Biochemist: The target is a tail assembly chaperone from Eubacteriales: MDKKLLDALAAKAEQRKADKTKAKQFEVGGQKLDFVKLGHTAQLDAYEAFLAAREQPSQMLDVGAQLIYDCCPALQDPELHTALGVTDPYDVIWVLMDVREVNELAASLFAWLGLIAGDEDEDPAKN

The starting nanobody, numbered sequentially, is: EVQLVESGGGLVQPGGSLRLSCAASGFTFSNYVMSWVRQAPGKGLEWIGEIFLYGYTKYNPSLKSLVTISRDNSKNTLYLQMNSLRAEDTATYYCTARPGAQRSGLGGMQYWGQGTTVTVSS

Predicted starting complex, target first:
Amino acid sequence: MDKKLLDALAAKAEQRKADKTKAKQFEVGGQKLDFVKLGHTAQLDAYEAFLAAREQPSQMLDVGAQLIYDCCPALQDPELHTALGVTDPYDVIWVLMDVREVNELAASLFAWLGLIAGDEDEDPAKN
Amino acid sequence: EVQLVESGGGLVQPGGSLRLSCAASGFTFSNYVMSWVRQAPGKGLEWIGEIFLYGYTKYNPSLKSLVTISRDNSKNTLYLQMNSLRAEDTATYYCTARPGAQRSGLGGMQYWGQGTTVTVSS
């Protein structure tokens, strides 16, 4: 293997490791919260959920809400759940966000995670 | 006919451990996200967690350190391992199933078992 090619592929692998650990901020309930990328297995399960829900609009919103929750550590804090009076952790999303907010954020998260084509293809610096 | 049959409940002392099983039949077990839910006496339902088709798990953050969910698709069986049990873990434990397109948490469950009772008492 050409040394330049080996060096380029190794540099790409290091870039991907760094990108996986970067947090990105998105707005939830008027607050900028940190979001972290899912690991490979969780991304595969999110993509499977997306595909299964594509023909079912109400299920697509629920898949989006669970993606927002799974990517946002602040929303997973038991103290927040107690303060908001939720016993189902995934209900926290609907206490804080309406349908439009969930739909818009979920679309941004799918693109950010690389699970759909779109904004990443048109604006690679957005990540 | 779809059936989910929980077993392994009973009386256990504080600090003890217990493994619950759920035998599934009447549907393609390997195509479903499987979950555990519990209900303490006089309380509402509490989602414990779920396990996806390929073994990825999600847990209620308040229970995450106390429980482990696993599945054996070759035996159509779901498991819940509970450790360091306390009196507040006394509840009826339900095995549940949902398709992958349904939400996580309590809102998307398609099939429910009858439950098995765990009592934590000295």

Structural biologist: Every structure and every verdict on binding here comes from computation, not measurement.

Biochemist: What does R103D do in the binder's CDR3?

Structural biologist: R103 lies against target D62 and forms salt bridges with D88 and D91. The mutant ranks far lower than the start, and the model cannot place it reliably. Putting a negative charge among those aspartates probably turns attraction into repulsion.

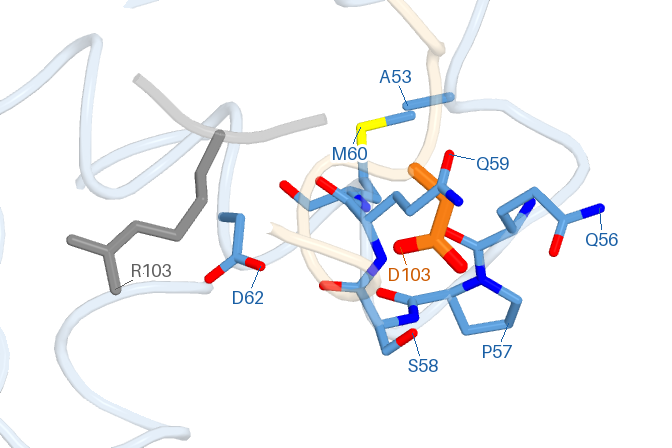
R103D overlaid on the earlier pose, with the old side chain gray, the new one orange and target residues, including Q59 and D62, blue. Each close-up shows one of several predicted models, with close polar atoms joined by dashes; the text goes by what most predictions agree on, which may be fewer bonds.

Biochemist: And K58A/G105V?

Structural biologist: K58 in CDR2 makes a salt bridge with target D70, while G105 in CDR3 grazes target D88 and Y90. The pair is expected to hurt, and no dependable pose emerges. Either the lost charge or the added bulk could be responsible.

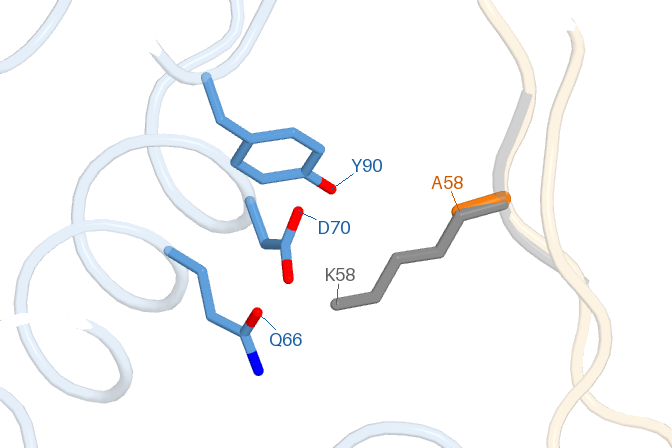
K58A overlaid on the earlier pose, with target Q66, D70 and Y90.

Biochemist: What about G100A?

Structural biologist: This CDR3 glycine only brushes target A49. The mutant ranks higher and becomes the working design. Alanine's contact is just as faint, so contacts don't explain the gain, though it may steady the loop.

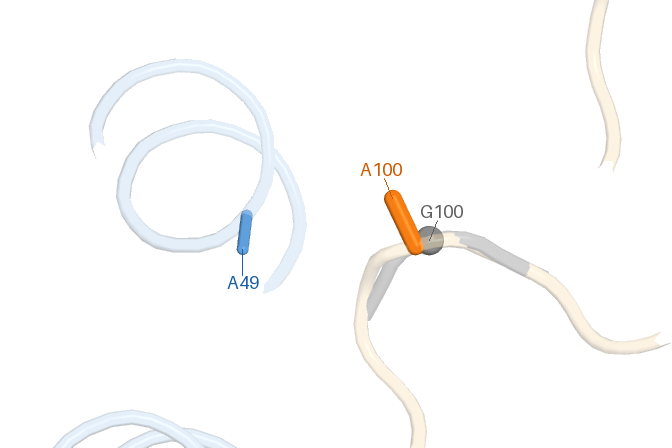
G100A beside target A49.

Biochemist: How does R103K/L106V fare?

Structural biologist: R103 pairs with target D88 and D91, and L106, also in CDR3, rests against D88 with a backbone hydrogen bond. By the model, this mutant is less likely to bind than the working design. Lysine still meets target D62 but makes neither salt bridge, valine hardly reaches D88, and binder S104 loses its backbone bond to target Q66. Positive charge alone may be insufficient, but the two replacements can't be judged separately.

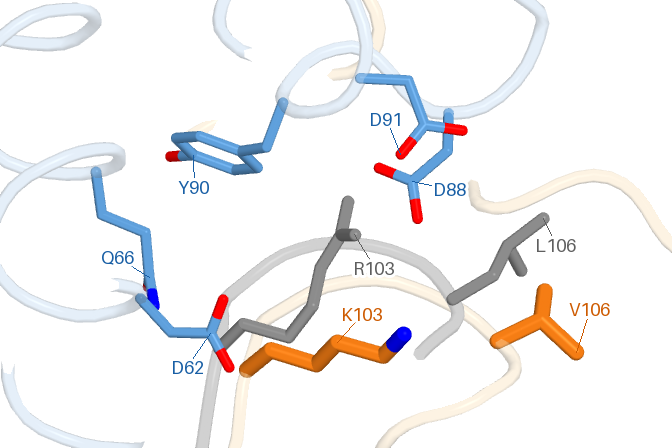
R103K/L106V with target D62, Q66, D88, Y90 and D91.

Biochemist: What happens with A100I/G105V?

Structural biologist: Both old residues make marginal contact, A100 with target A49 and G105 with target D88 and Y90. The combination ranks lower. Isoleucine sits against target E48 and A49, while valine remains marginal. Binder E50 and K58 gain hydrogen bonds to target Y90, but framework W47 loses contact with Y90, and N60 and P61 with target P89. That framework loss may outweigh the gains.

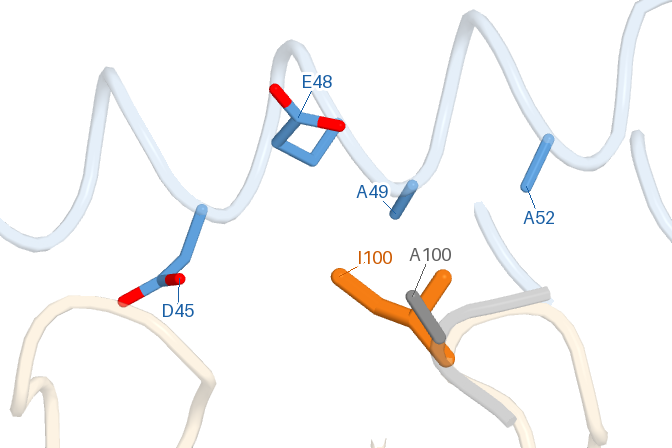
A100I with target D45, E48, A49 and A52.

Biochemist: And K58H?

Structural biologist: The lysine supplies the salt bridge to target D70. Histidine is expected to hurt. It hydrogen-bonds to target D70 and Y90 and lies against both, but a mostly neutral ring probably cannot make up for the charge pair.

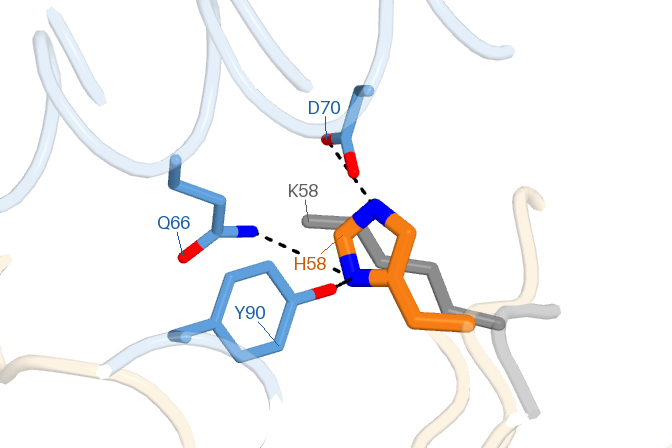
K58H with target Q66, D70 and Y90.

Biochemist: What does G105P do?

Structural biologist: The glycine skims target D88 and Y90. With proline, the model finds binding far less likely and gives no trustworthy pose. Proline's restricted backbone may be incompatible with the loop's shape.

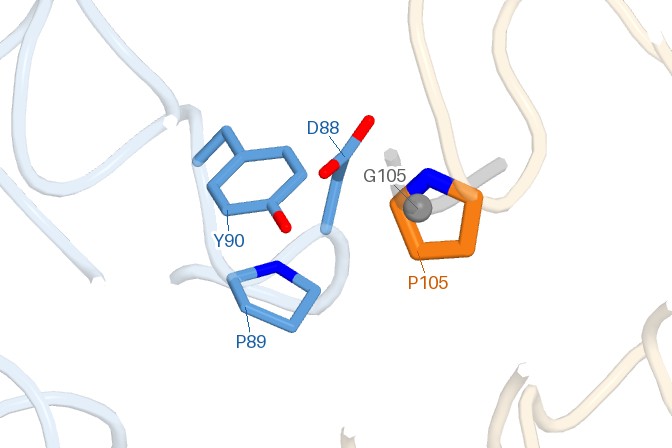
G105P with target D88, P89 and Y90.

Biochemist: And G105A?

Structural biologist: It replaces the same lightly touching glycine, and ranks far lower than the working design. Alanine settles against target D88 and new hydrogen bonds appear elsewhere, but binder S104 loses its backbone bond to target Q66. Framework W47 and N60 also part from target Y90 and P89, respectively. Even a methyl group seems to disturb this region, suggesting a need for glycine's small size or backbone freedom.

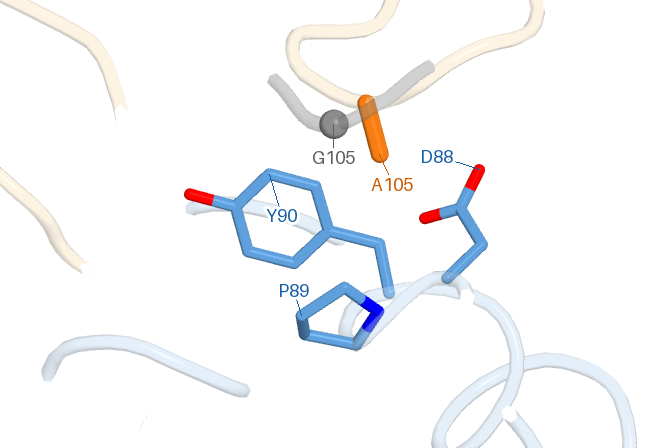
G105A with target D88, P89 and Y90.

Biochemist: Over in CDR2, what about F52V?

Structural biologist: The phenylalanine leans on target D45. Valine is expected to hurt greatly, and there is no reliable pose to explain why. Its branching close to the backbone might distort CDR2.

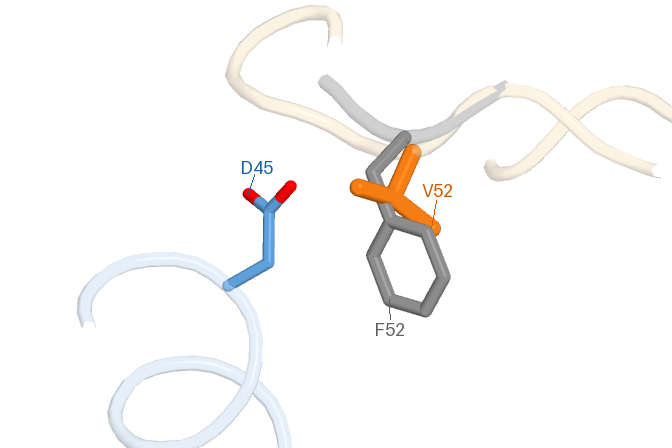
F52V overlaid on the earlier pose, beside target D45.

Biochemist: How does L106I compare?

Structural biologist: Leucine has its close contact and backbone hydrogen bond with target D88. The isomer ranks lower. Isoleucine loses that bond and scarcely meets D88, although binder K58 gains a hydrogen bond to target Y90. As with valine here, branching near the backbone may pull the loop out of position.

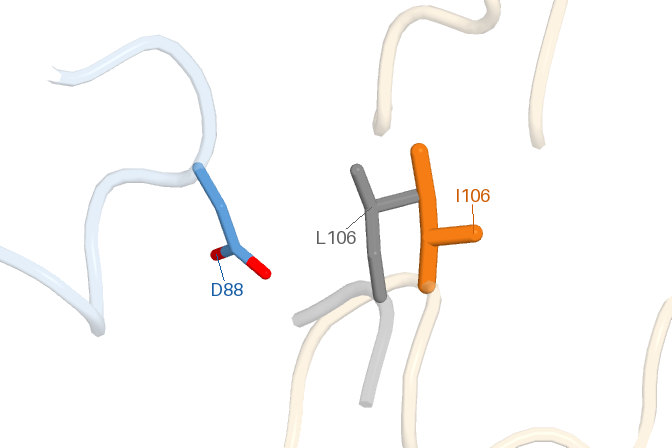
L106I beside target D88.

Biochemist: What about S104V/G105L?

Structural biologist: S104 hydrogen-bonds to target Q66 through both backbone and side chain and rests on Y90, while G105 lightly touches target D88 and Y90. This mutant is far less likely to bind, by the model, and its placement is uncertain. Losing the hydroxyl could matter, but replacing the glycine might suffice by itself.

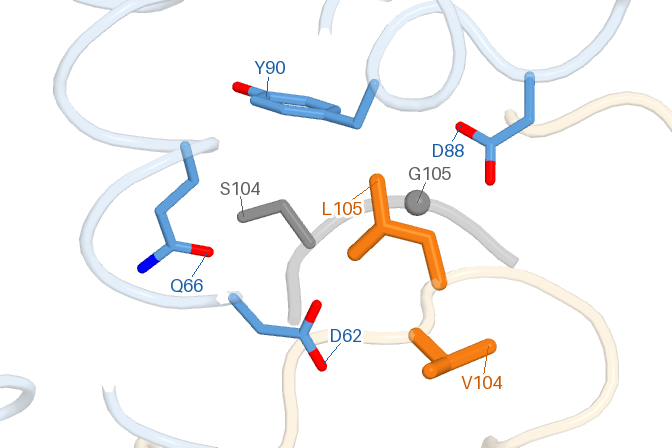
S104V/G105L overlaid on the earlier pose, with target D62, Q66, D88 and Y90.

Biochemist: And F52A?

Structural biologist: The working design still has phenylalanine against target D45. Alanine ranks far higher, so it is carried forward. It keeps the D45 contact, and binder K58 now lies against target Y90 and hydrogen-bonds to it. Given valine's result, shrinking the residue isn't enough; a small, unbranched side chain may let CDR2 seat better.

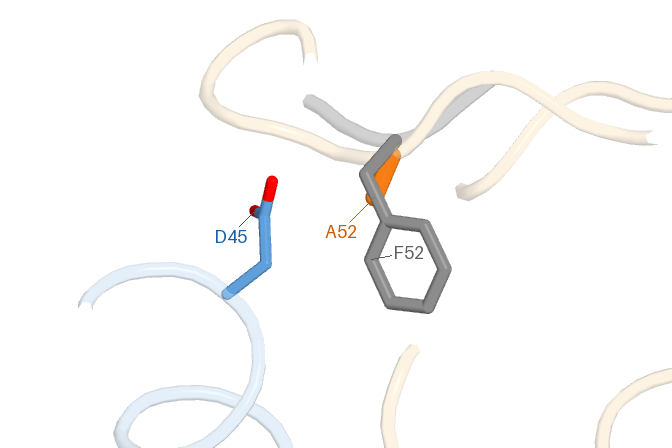
F52A beside target D45.

Biochemist: What does L106N do?

Structural biologist: Leucine is still nestled against target D88, with its backbone bond. Asparagine is expected to hurt badly, and the model settles on no clear arrangement. Together with the isoleucine result, this suggests that both leucine's shape and its nonpolar character matter.

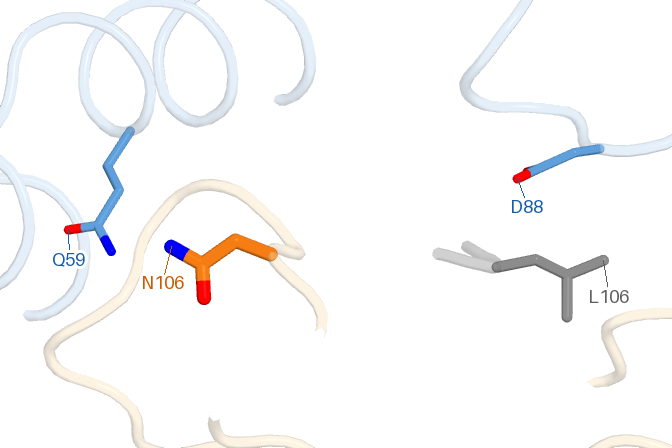
L106N overlaid on the earlier pose, with target Q59 and D88.

Biochemist: How about Y56N/G107R?

Structural biologist: Y56 in CDR2 contacts target T41, A42 and D45, with a backbone hydrogen bond to D45. G107 in CDR3 has no consistent partner. By the model, the mutant is more likely to bind, and it becomes the working design. Asparagine preserves the tyrosine's contacts and arginine adds a salt bridge to target D62, although binder K58 lets go of target Y90. The new charge pair is a plausible reason, but neither replacement appears alone.

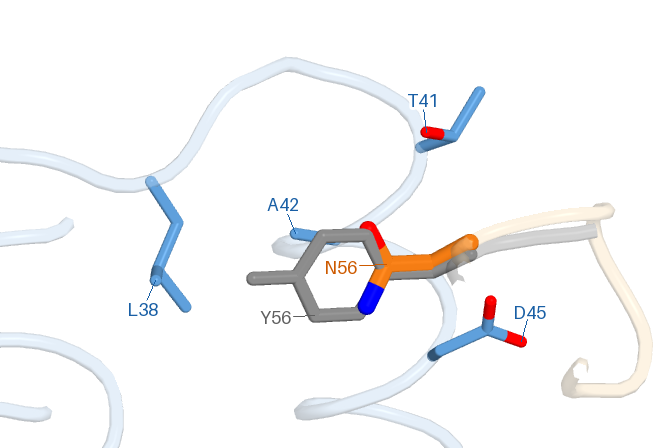
Y56N with target L38, T41, A42 and D45.

Biochemist: What happens with L53G/A101I?

Structural biologist: L53 in CDR2 makes a backbone hydrogen bond to target D45, and A101 in CDR3 sits on target A52 and A53. The pair ranks lower. Isoleucine extends its contacts to target Q56 and Q59, but G53 has no stable contact, and binder Y54 also loses its backbone bond to D45. Glycine may loosen CDR2, though isoleucine could share the blame.

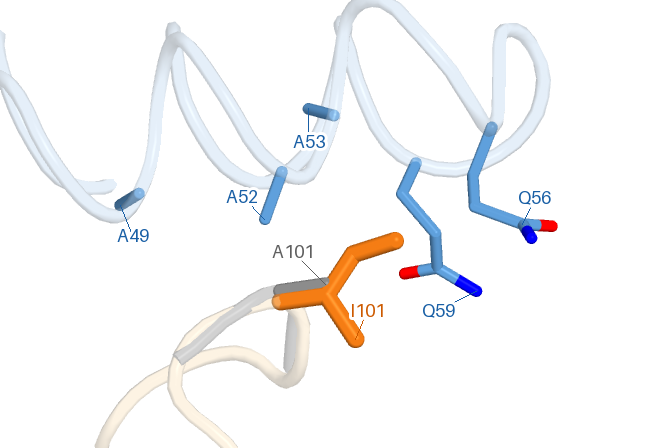
A101I with target A49, A52, A53, Q56 and Q59.

Biochemist: And A101P?

Structural biologist: The alanine rests on target A52 and A53, in a helix. Proline is expected to hurt. It keeps both contacts and adds target Q59, so the contacts don't account for the drop. Its ring may constrain CDR3 unfavorably.

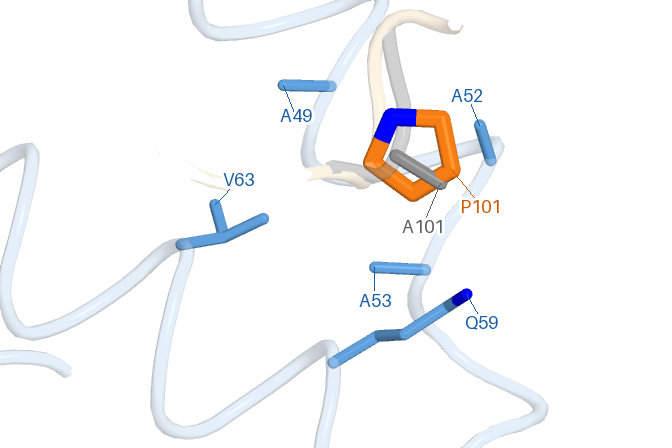
A101P with target A49, A52, A53, Q59 and V63.

Biochemist: Which design ranks highest overall?

Structural biologist: The one carrying F52A/Y56N/G100A/G107R, which the model finds far more likely to bind than the start: EVQLVESGGGLVQPGGSLRLSCAASGFTFSNYVMSWVRQAPGKGLEWIGEIALYGNTKYNPSLKSLVTISRDNSKNTLYLQMNSLRAEDTATYYCTARPAAQRSGLRGMQYWGQGTTVTVSS

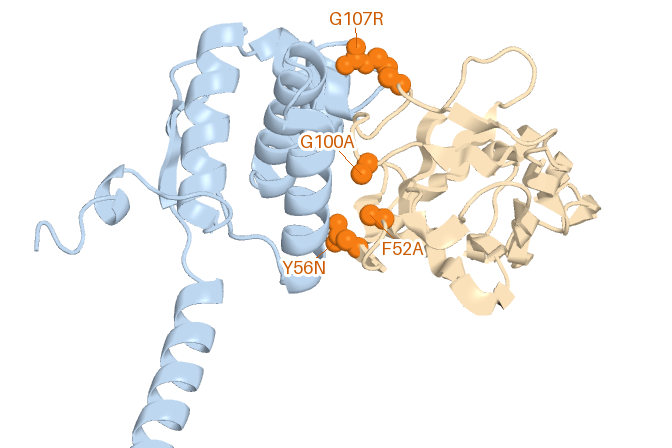
The whole final complex, with the target pale blue, the binder pale orange and side chains that differ from the start as orange spheres.

Biochemist: So what does this target want from a binder?

Structural biologist: The predictions favor positive side chains facing its aspartates: binder K58 at target D70, R103 at D88 and D91, and probably R107 at D62. In CDR2, they favor alanine at 52, with backbone hydrogen bonds from L53, Y54 and N56 to target D45. In CDR3, they favor alanines at 100 and 101, glycine at 105 and leucine at 106, with S104 bonded to target Q66. Framework W47 and P61 cover the patch around target P89.

They argue against a negative charge at binder position 103, losing the charge at 58, valine at 52, proline at 101, isoleucine or asparagine at 106, and even a small side chain at 105. Extra contacts are a poor guide by themselves, since several mutants gain them and still rank lower.